# Editing a nanobody against the ACB domain of human ACBD4

The target is the ACB domain of human acyl-CoA-binding domain-containing protein 4. The site is a mostly helical surface with adjoining loops, where aromatic and aliphatic side chains lie among several basic ones.

Target sequence: CQKQFQAAVSVIQNLPKNGSYRPSYEEMLRFYSYYKQATMGPCLVPRPGFWDPIGRYKWDAWNSLGKMSREEAMSAYITEMKLVAQKVID

Starting nanobody: EVQLVESGGGLVQPGGSLRLSCAASGFTISDYELSWVRQAPGKGLEWIGRIDPKGITSYNPSLQSLVTISRDNSKNTLYLQMNSLRAEDTATYYCARLDFFTDEYDYWGQGTTVTVSS

In silico complex, binder last:
């Protein structure tokens, strides 16, 4: 799981290099949330202030995963990567 | 290759306005969060604000009344509009791209210098 997760992160980080495919913003937020949960665990930091709407929606995405375990988050990231990879093939 | 190139800096009088440009190549700006950051001579970096893929902006509260961040996706260019400029706004202004997946800036421009002087 850990090795597959790290491989998936590398795949996703390198997707935009030639500009042939880019995940949608909603897909990117899912990757962000799973990445944060997998690497830092459940969200325990306070929600950013109203003056930082970007910070707030990123926080909301991470916090929405609740108590999802690190292993569950890694699996979710890998699953999402496979879905996105299928779109690149198409 | 990813590049960010700032332009539009120069000498401006106090109270004046200036629009800086950040031309992006090697990636589509609407796919990334981008920030403007400045560094006054002899000082540390000061974050000005950012714009996300949806066009939502966040600003440094101390600067929010003086600056506006926008972009033109057809020109792949990010802008910083600055108004009511003061001597303390003299700085080198940089644009930077966020790696969304590591939450770190991975590419910076070379900067454009703004001098506010009588």
């Amino acid at each position: 799981c850990q090795k597959q997760f790290q491989a998936a992160v590398s795949v996703i980080q390198n997707l935009p290099k030639n500009g042939s495919y880019r995940p949608s913003y909603e897909e990117m937020l899912r990757f962000y949330s799973y990445y944060k949960q997998a690497t830092m665990g459940p969200c325990l930091v306070p929600r950013p202030g109203f003056w930082d709407p970007i910070g707030r929606y990123k926080w909301d995405a991470w916090n929405s995963l609740g108590k999802m375990s690190r292993e569950e988050a890694m699996s979710a990231y890998i699953t999402e990567m496979k879905l996105v990879a299928q779109k690149v093939i198409d | 290759e990813v590049q960010l190139v700032e332009s539009g800096g120069g000498l401006v009088q106090p109270g004046g306005s200036l629009r800086l440009s950040c031309a992006a190549s090697g990636f589509t700006i609407s796919d990334y969060e981008l920030s403007w950051v400045r560094q006054a001579p002899g000082k540390g970096l000061e974050w000005i604000g950012r714009i996300d893929p949806k066009g939502i902006t966040s600003y440094n509260p101390s600067l929010q009344s003086l600056v506006t961040i926008s972009r033109d996706n057809s020109k792949n260019t990010l802008y910083l509009q600055m108004n009511s400029l003061r001597a303390e706004d003299t700085a080198t202004y940089y644009c930077a791209r966020l790696d969304f997946f590591t939450d770190e800036y991975d590419y910076w421009g070379q900067g454009t210098t703004v001098t506010v002087s009588s």

Numbering runs sequentially along each chain, without an antibody scheme. Every structure here is predicted, and every outcome is computed from those models rather than measured.

At the start, the binder's CDR3 sets Phe100 and Phe101 against a hydrophobic patch around target Met28. CDR2 covers target Tyr25 and Ile54, while CDR1 reaches target Arg22 and Lys58.

## 1. Lysine 54 to arginine

Changing lysine 54 to arginine in CDR2 is computed to be slightly favorable. Lysine rests on target Tyr25, and arginine reaches target Tyr57 as well, perhaps because its flat guanidinium group suits aromatic rings. This mutant becomes the running best.

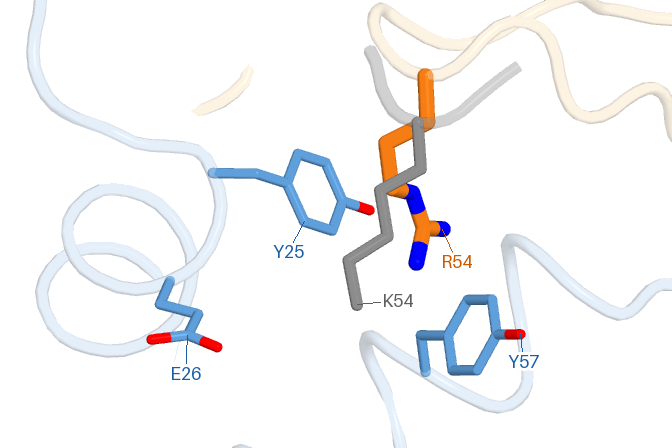
Lysine 54 (gray) to arginine (orange), with target Tyr25, Glu26 and Tyr57 in blue. Only one of the repeated predictions is pictured each time, with dashes for its possible hydrogen bonds; only those that persist from model to model count as bonds in the text.

## 2. Aspartate 52 to tryptophan

Aspartate 52 to tryptophan, also in CDR2, is computed to be neutral and is not kept. Aspartate lies against target Ile54, and the indole extends to target Tyr25 and Tyr57 too. However, binder Arg54 leaves target Tyr57 and binder Ser58 loses target Ile54, so the bulk seems only to trade contacts.

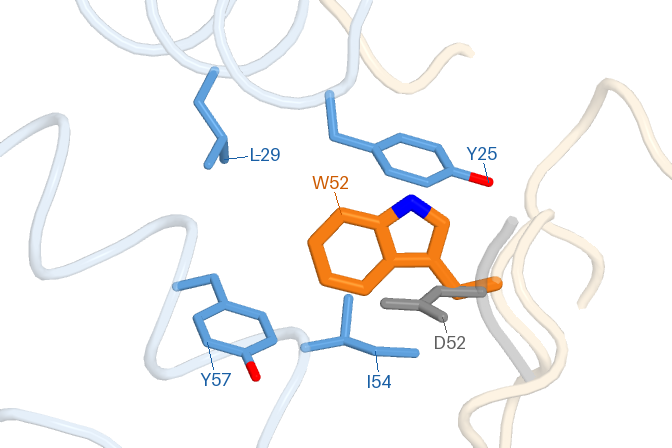
Aspartate 52 to tryptophan, with target Tyr25, Ile54 and Tyr57.

## 3. Threonine 102 to tyrosine

In CDR3, threonine 102 to tyrosine makes little computed difference. The ring keeps threonine's contacts with target Gln13 and Tyr35 and adds Val9, apparently to little benefit. Threonine stays.

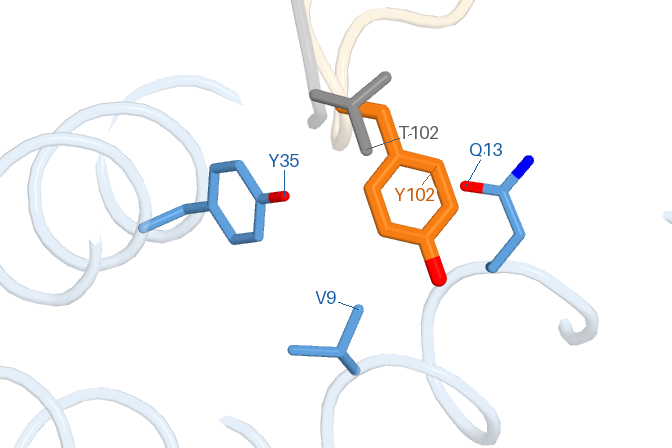
Threonine 102 to tyrosine, with target Val9, Gln13 and Tyr35.

## 4. Tyrosine 32 to tryptophan

The CDR1 edit tyrosine 32 to tryptophan is computed to be neutral. Tyrosine only grazes target Pro16, whereas tryptophan lies against Pro16, Lys17 and Arg22. Binder Thr102 meanwhile loses target Tyr35, which may offset the gains. The running best is unchanged.

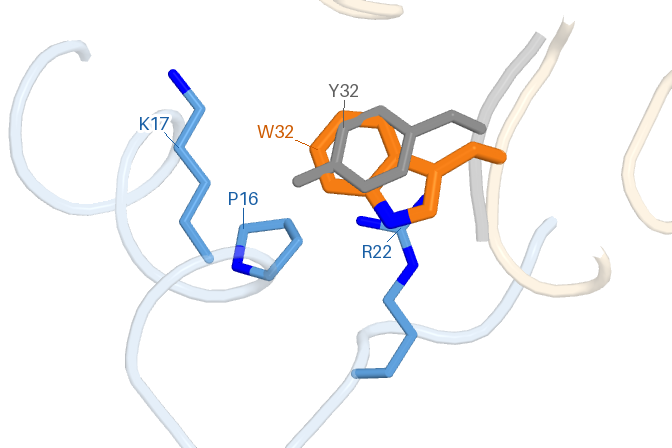
Binder tyrosine 32 to tryptophan, with target Pro16, Lys17 and Arg22.

## 5. Edits at 57, 99 and 101

Threonine 57 to lysine in CDR2, with aspartate 99 to asparagine and phenylalanine 101 to tyrosine in CDR3, is computed to be favorable. Binder positions 57 and 99 remain peripheral, and the ring at 101 still sits on target Ile12, Met28 and Phe31. Nearby, binder Asp103 gains a hydrogen bond to target Tyr32. No single edit can be credited, and all three carry forward.

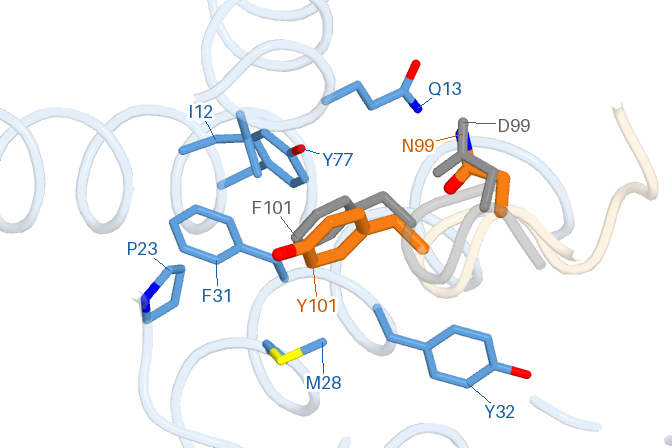
Phenylalanine 101 to tyrosine and aspartate 99 to asparagine, with target Ile12, Gln13, Met28 and Phe31.

## 6. Edits at 52, 54 and 101

This mutant combines aspartate 52 to asparagine, arginine 54 to lysine and tyrosine 101 to phenylalanine, and is computed to be unfavorable. The asparagine hydrogen-bonds to target Tyr25 and the lysine pairs with target Glu26. In CDR3, though, binder Thr102 leaves target Tyr35, and binder Asp103 loses its packing against target Tyr32 and its salt bridge to Lys36. Those losses may outweigh the gains. None of the edits is kept.

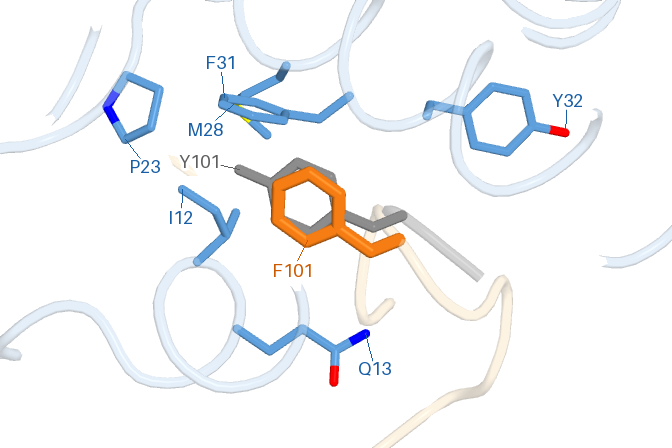
Tyrosine 101 to phenylalanine, with target Ile12, Gln13, Met28 and Phe31.

## 7. Leucine 98 to aspartate

Leucine 98 to aspartate, early in CDR3, is computed to be favorable and joins the running best. Both side chains merely brush target Lys58. Elsewhere, binder Asp52 gains a hydrogen bond to target Tyr25, while binder Phe100 loses target Tyr32. A small polar group may suit the lysine's surroundings better than leucine does, though direct contacts explain little.

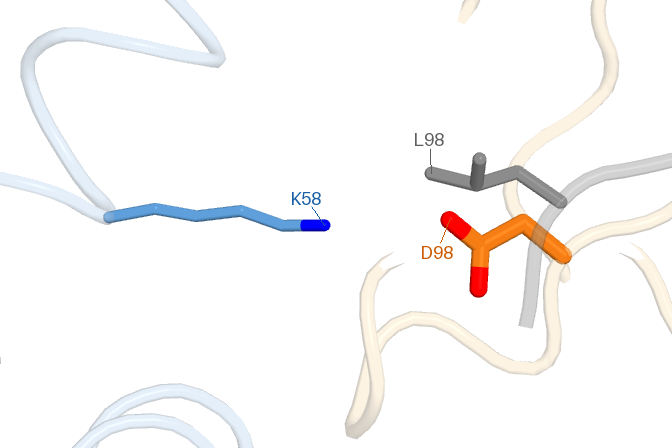
Leucine 98 to aspartate, with target Lys58.

## 8. Aspartate 98 to asparagine

At the same position, aspartate 98 to asparagine is computed to be neutral. The amide makes no lasting contact with the target, although polar contacts appear elsewhere, including one between binder Asn99 and target Gln13. This suggests that polarity or size matters more here than negative charge. Aspartate is retained.

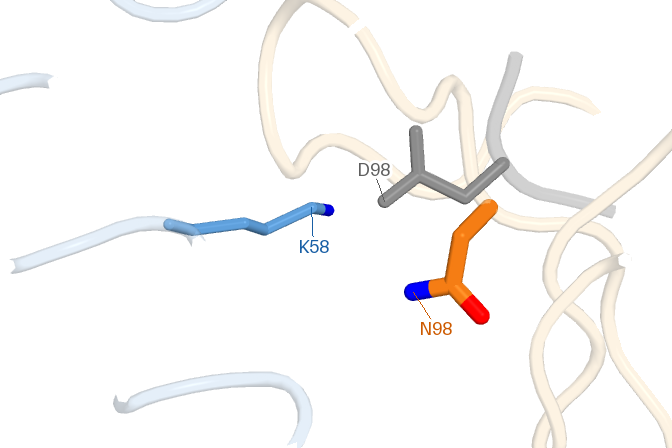
Aspartate 98 to asparagine, with target Lys58.

## 9. Glutamate 33 to aspartate

Shortening glutamate 33 to aspartate in CDR1 is computed to be favorable. The salt bridge to target Lys58 disappears, and aspartate only skims target Ile54. At target Trp51, however, binder Tyr59 gains a main-chain hydrogen bond and binder Gln64 takes over packing from Pro61. Binder Tyr32 also meets target Lys17. The shorter side chain may let the nanobody settle differently, and the edit carries forward.

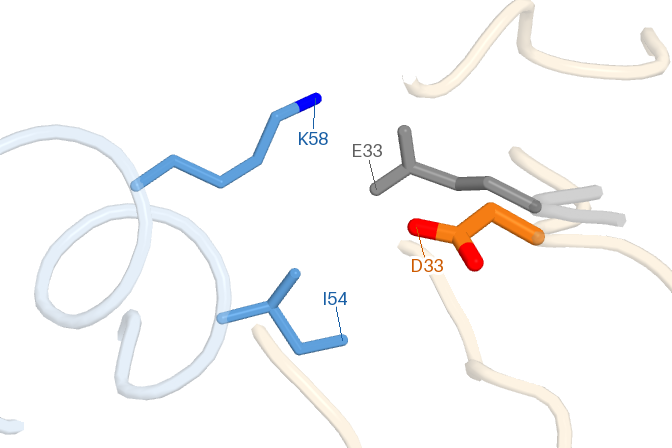
Glutamate 33 to aspartate, with target Ile54 and Lys58.

## 10. Tyrosine 59 to arginine

For tyrosine 59 to arginine in CDR2, the computed result is unfavorable. The backbone hydrogen bond to target Trp51 survives, but binder Gln64 comes off that tryptophan and binder Ser58 stops packing against target Ile54. New contacts at binder Asp31 and Arg54 apparently do not compensate. Tyrosine, which may help position its neighbors, stays.

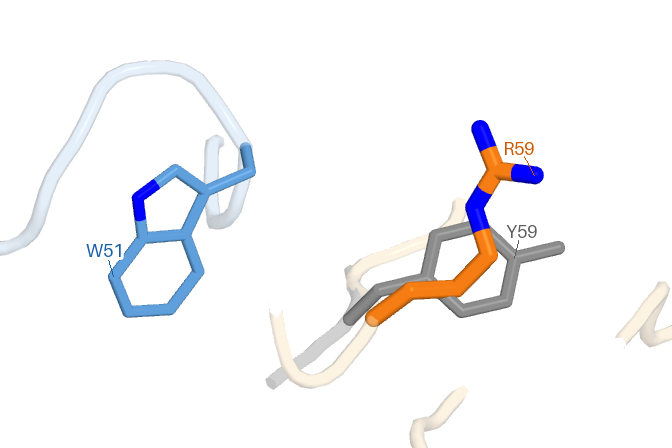
Tyrosine 59 to arginine, with target Trp51.

## 11. Tyrosine 101 to asparagine

Tyrosine 101 to asparagine in CDR3 is computed to be strongly unfavorable. The ring covers target Ile12, Gln13, Met28 and Phe31, and without it the nanobody cannot be placed reliably. A short amide probably cannot fill this largely hydrophobic patch. The edit is dropped.

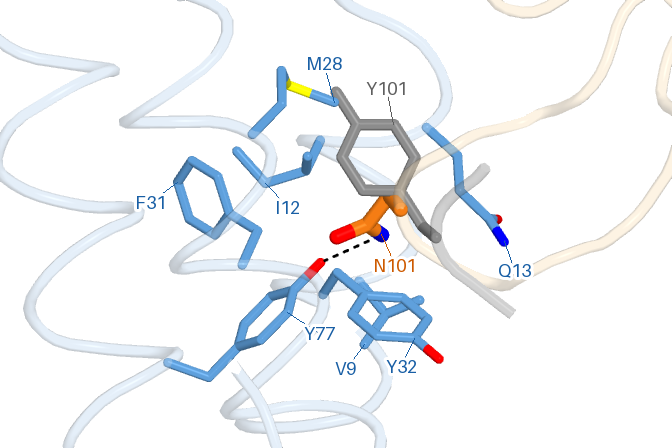
Tyrosine 101 to asparagine, with target Ile12, Gln13, Met28 and Phe31.

## 12. Edits at 57, 102 and 105

Together, lysine 57 to threonine in CDR2 and threonine 102 to isoleucine and tyrosine 105 to proline in CDR3 are computed to be strongly unfavorable. Binder position 57 stays peripheral, 102 still meets target Tyr35, and 105 has no stable partner either way, so these contacts do not explain the drop. Proline might distort the loop, but its effect is not isolated. The running best stands.

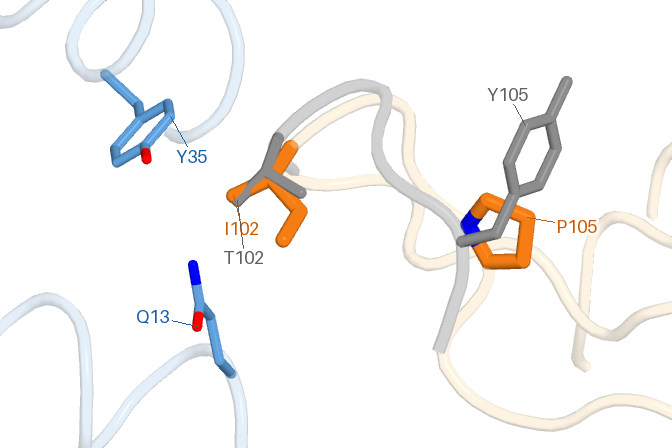
Threonine 102 to isoleucine and tyrosine 105 to proline, with target Gln13 and Tyr35.

## 13. Edits at 52, 59 and 101

Combining aspartate 52 to methionine, tyrosine 59 to arginine and tyrosine 101 to asparagine is computed to be strongly unfavorable. The original residues engage target Ile54, Trp51 and the Met28 patch, respectively, but the mutant yields no trustworthy model of the complex and is discarded. Asparagine at 101 does that alone, so the methionine cannot be judged.

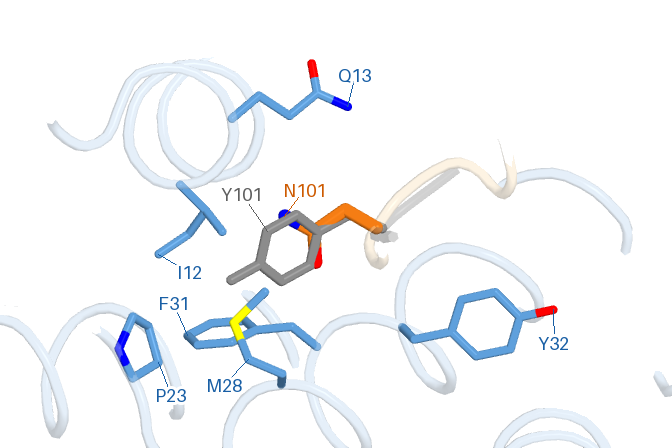
Tyrosine 101 to asparagine in the combined mutant, with target Ile12, Pro23, Met28 and Phe31.

## 14. Edits at 34, 57 and 101

Leucine 34 to methionine in CDR1, with lysine 57 to threonine and tyrosine 101 to phenylalanine, is computed to be unfavorable and is not adopted. The contacts give no reason: binder position 34 has no persistent partner, 57 remains marginal, and the ring at 101 keeps the same neighbors. Both mutants that restore phenylalanine fare worse, hinting that the hydroxyl helps, but each carries other edits.

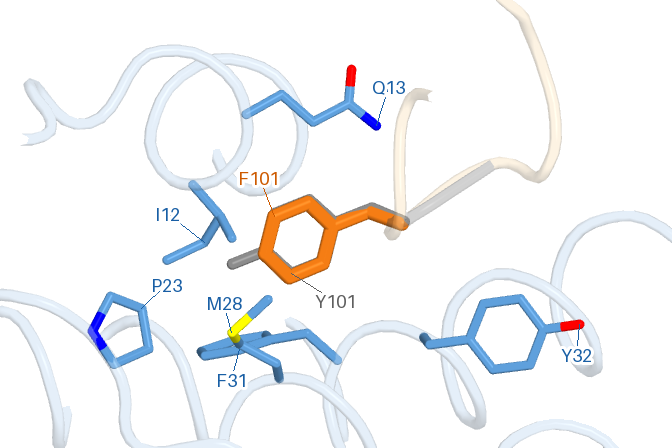
Tyrosine 101 to phenylalanine, with target Ile12, Met28, Phe31 and Tyr32.

## What the target wants

The overall best is mutant 9, computed to be far more favorable than the start, with a confidently predicted interface. It carries Asp33, Arg54, Lys57, Asp98, Asn99 and Tyr101.

Final nanobody: EVQLVESGGGLVQPGGSLRLSCAASGFTISDYDLSWVRQAPGKGLEWIGRIDPRGIKSYNPSLQSLVTISRDNSKNTLYLQMNSLRAEDTATYYCARDNFYTDEYDYWGQGTTVTVSS

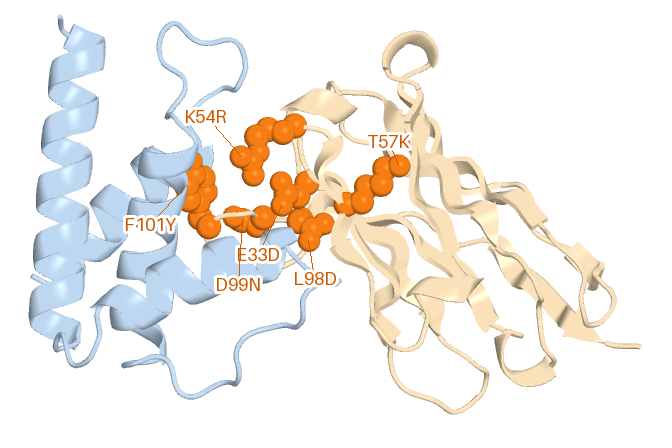
The final complex, with the target pale blue, the binder pale orange and side chains that differ from the start as orange spheres.

The predictions favor aromatic CDR3 side chains on the hydrophobic patch: binder Phe100 against target Tyr25, Met28, Leu29 and Tyr32, and binder Tyr101 against target Ile12, Met28 and Phe31. Acidic groups meet the basic residues nearby, with binder Asp103 pairing with target Lys36 and Lys58, and binder Asp31 with target Arg22.

In CDR2, binder Arg50, Ile56, Ser58 and Tyr59 hold the target stretch from Trp51 to Ile54, and arginine is slightly preferred to lysine at binder position 54, beside target Tyr25. The models also favor aspartate over glutamate at binder position 33, even at the cost of a salt bridge, and aspartate or asparagine over leucine at 98.

They argue against asparagine at binder position 101, arginine at 59 and, less certainly, proline at 105. Larger aromatics at binder positions 32, 52 and 102 add contacts without improving predicted binding.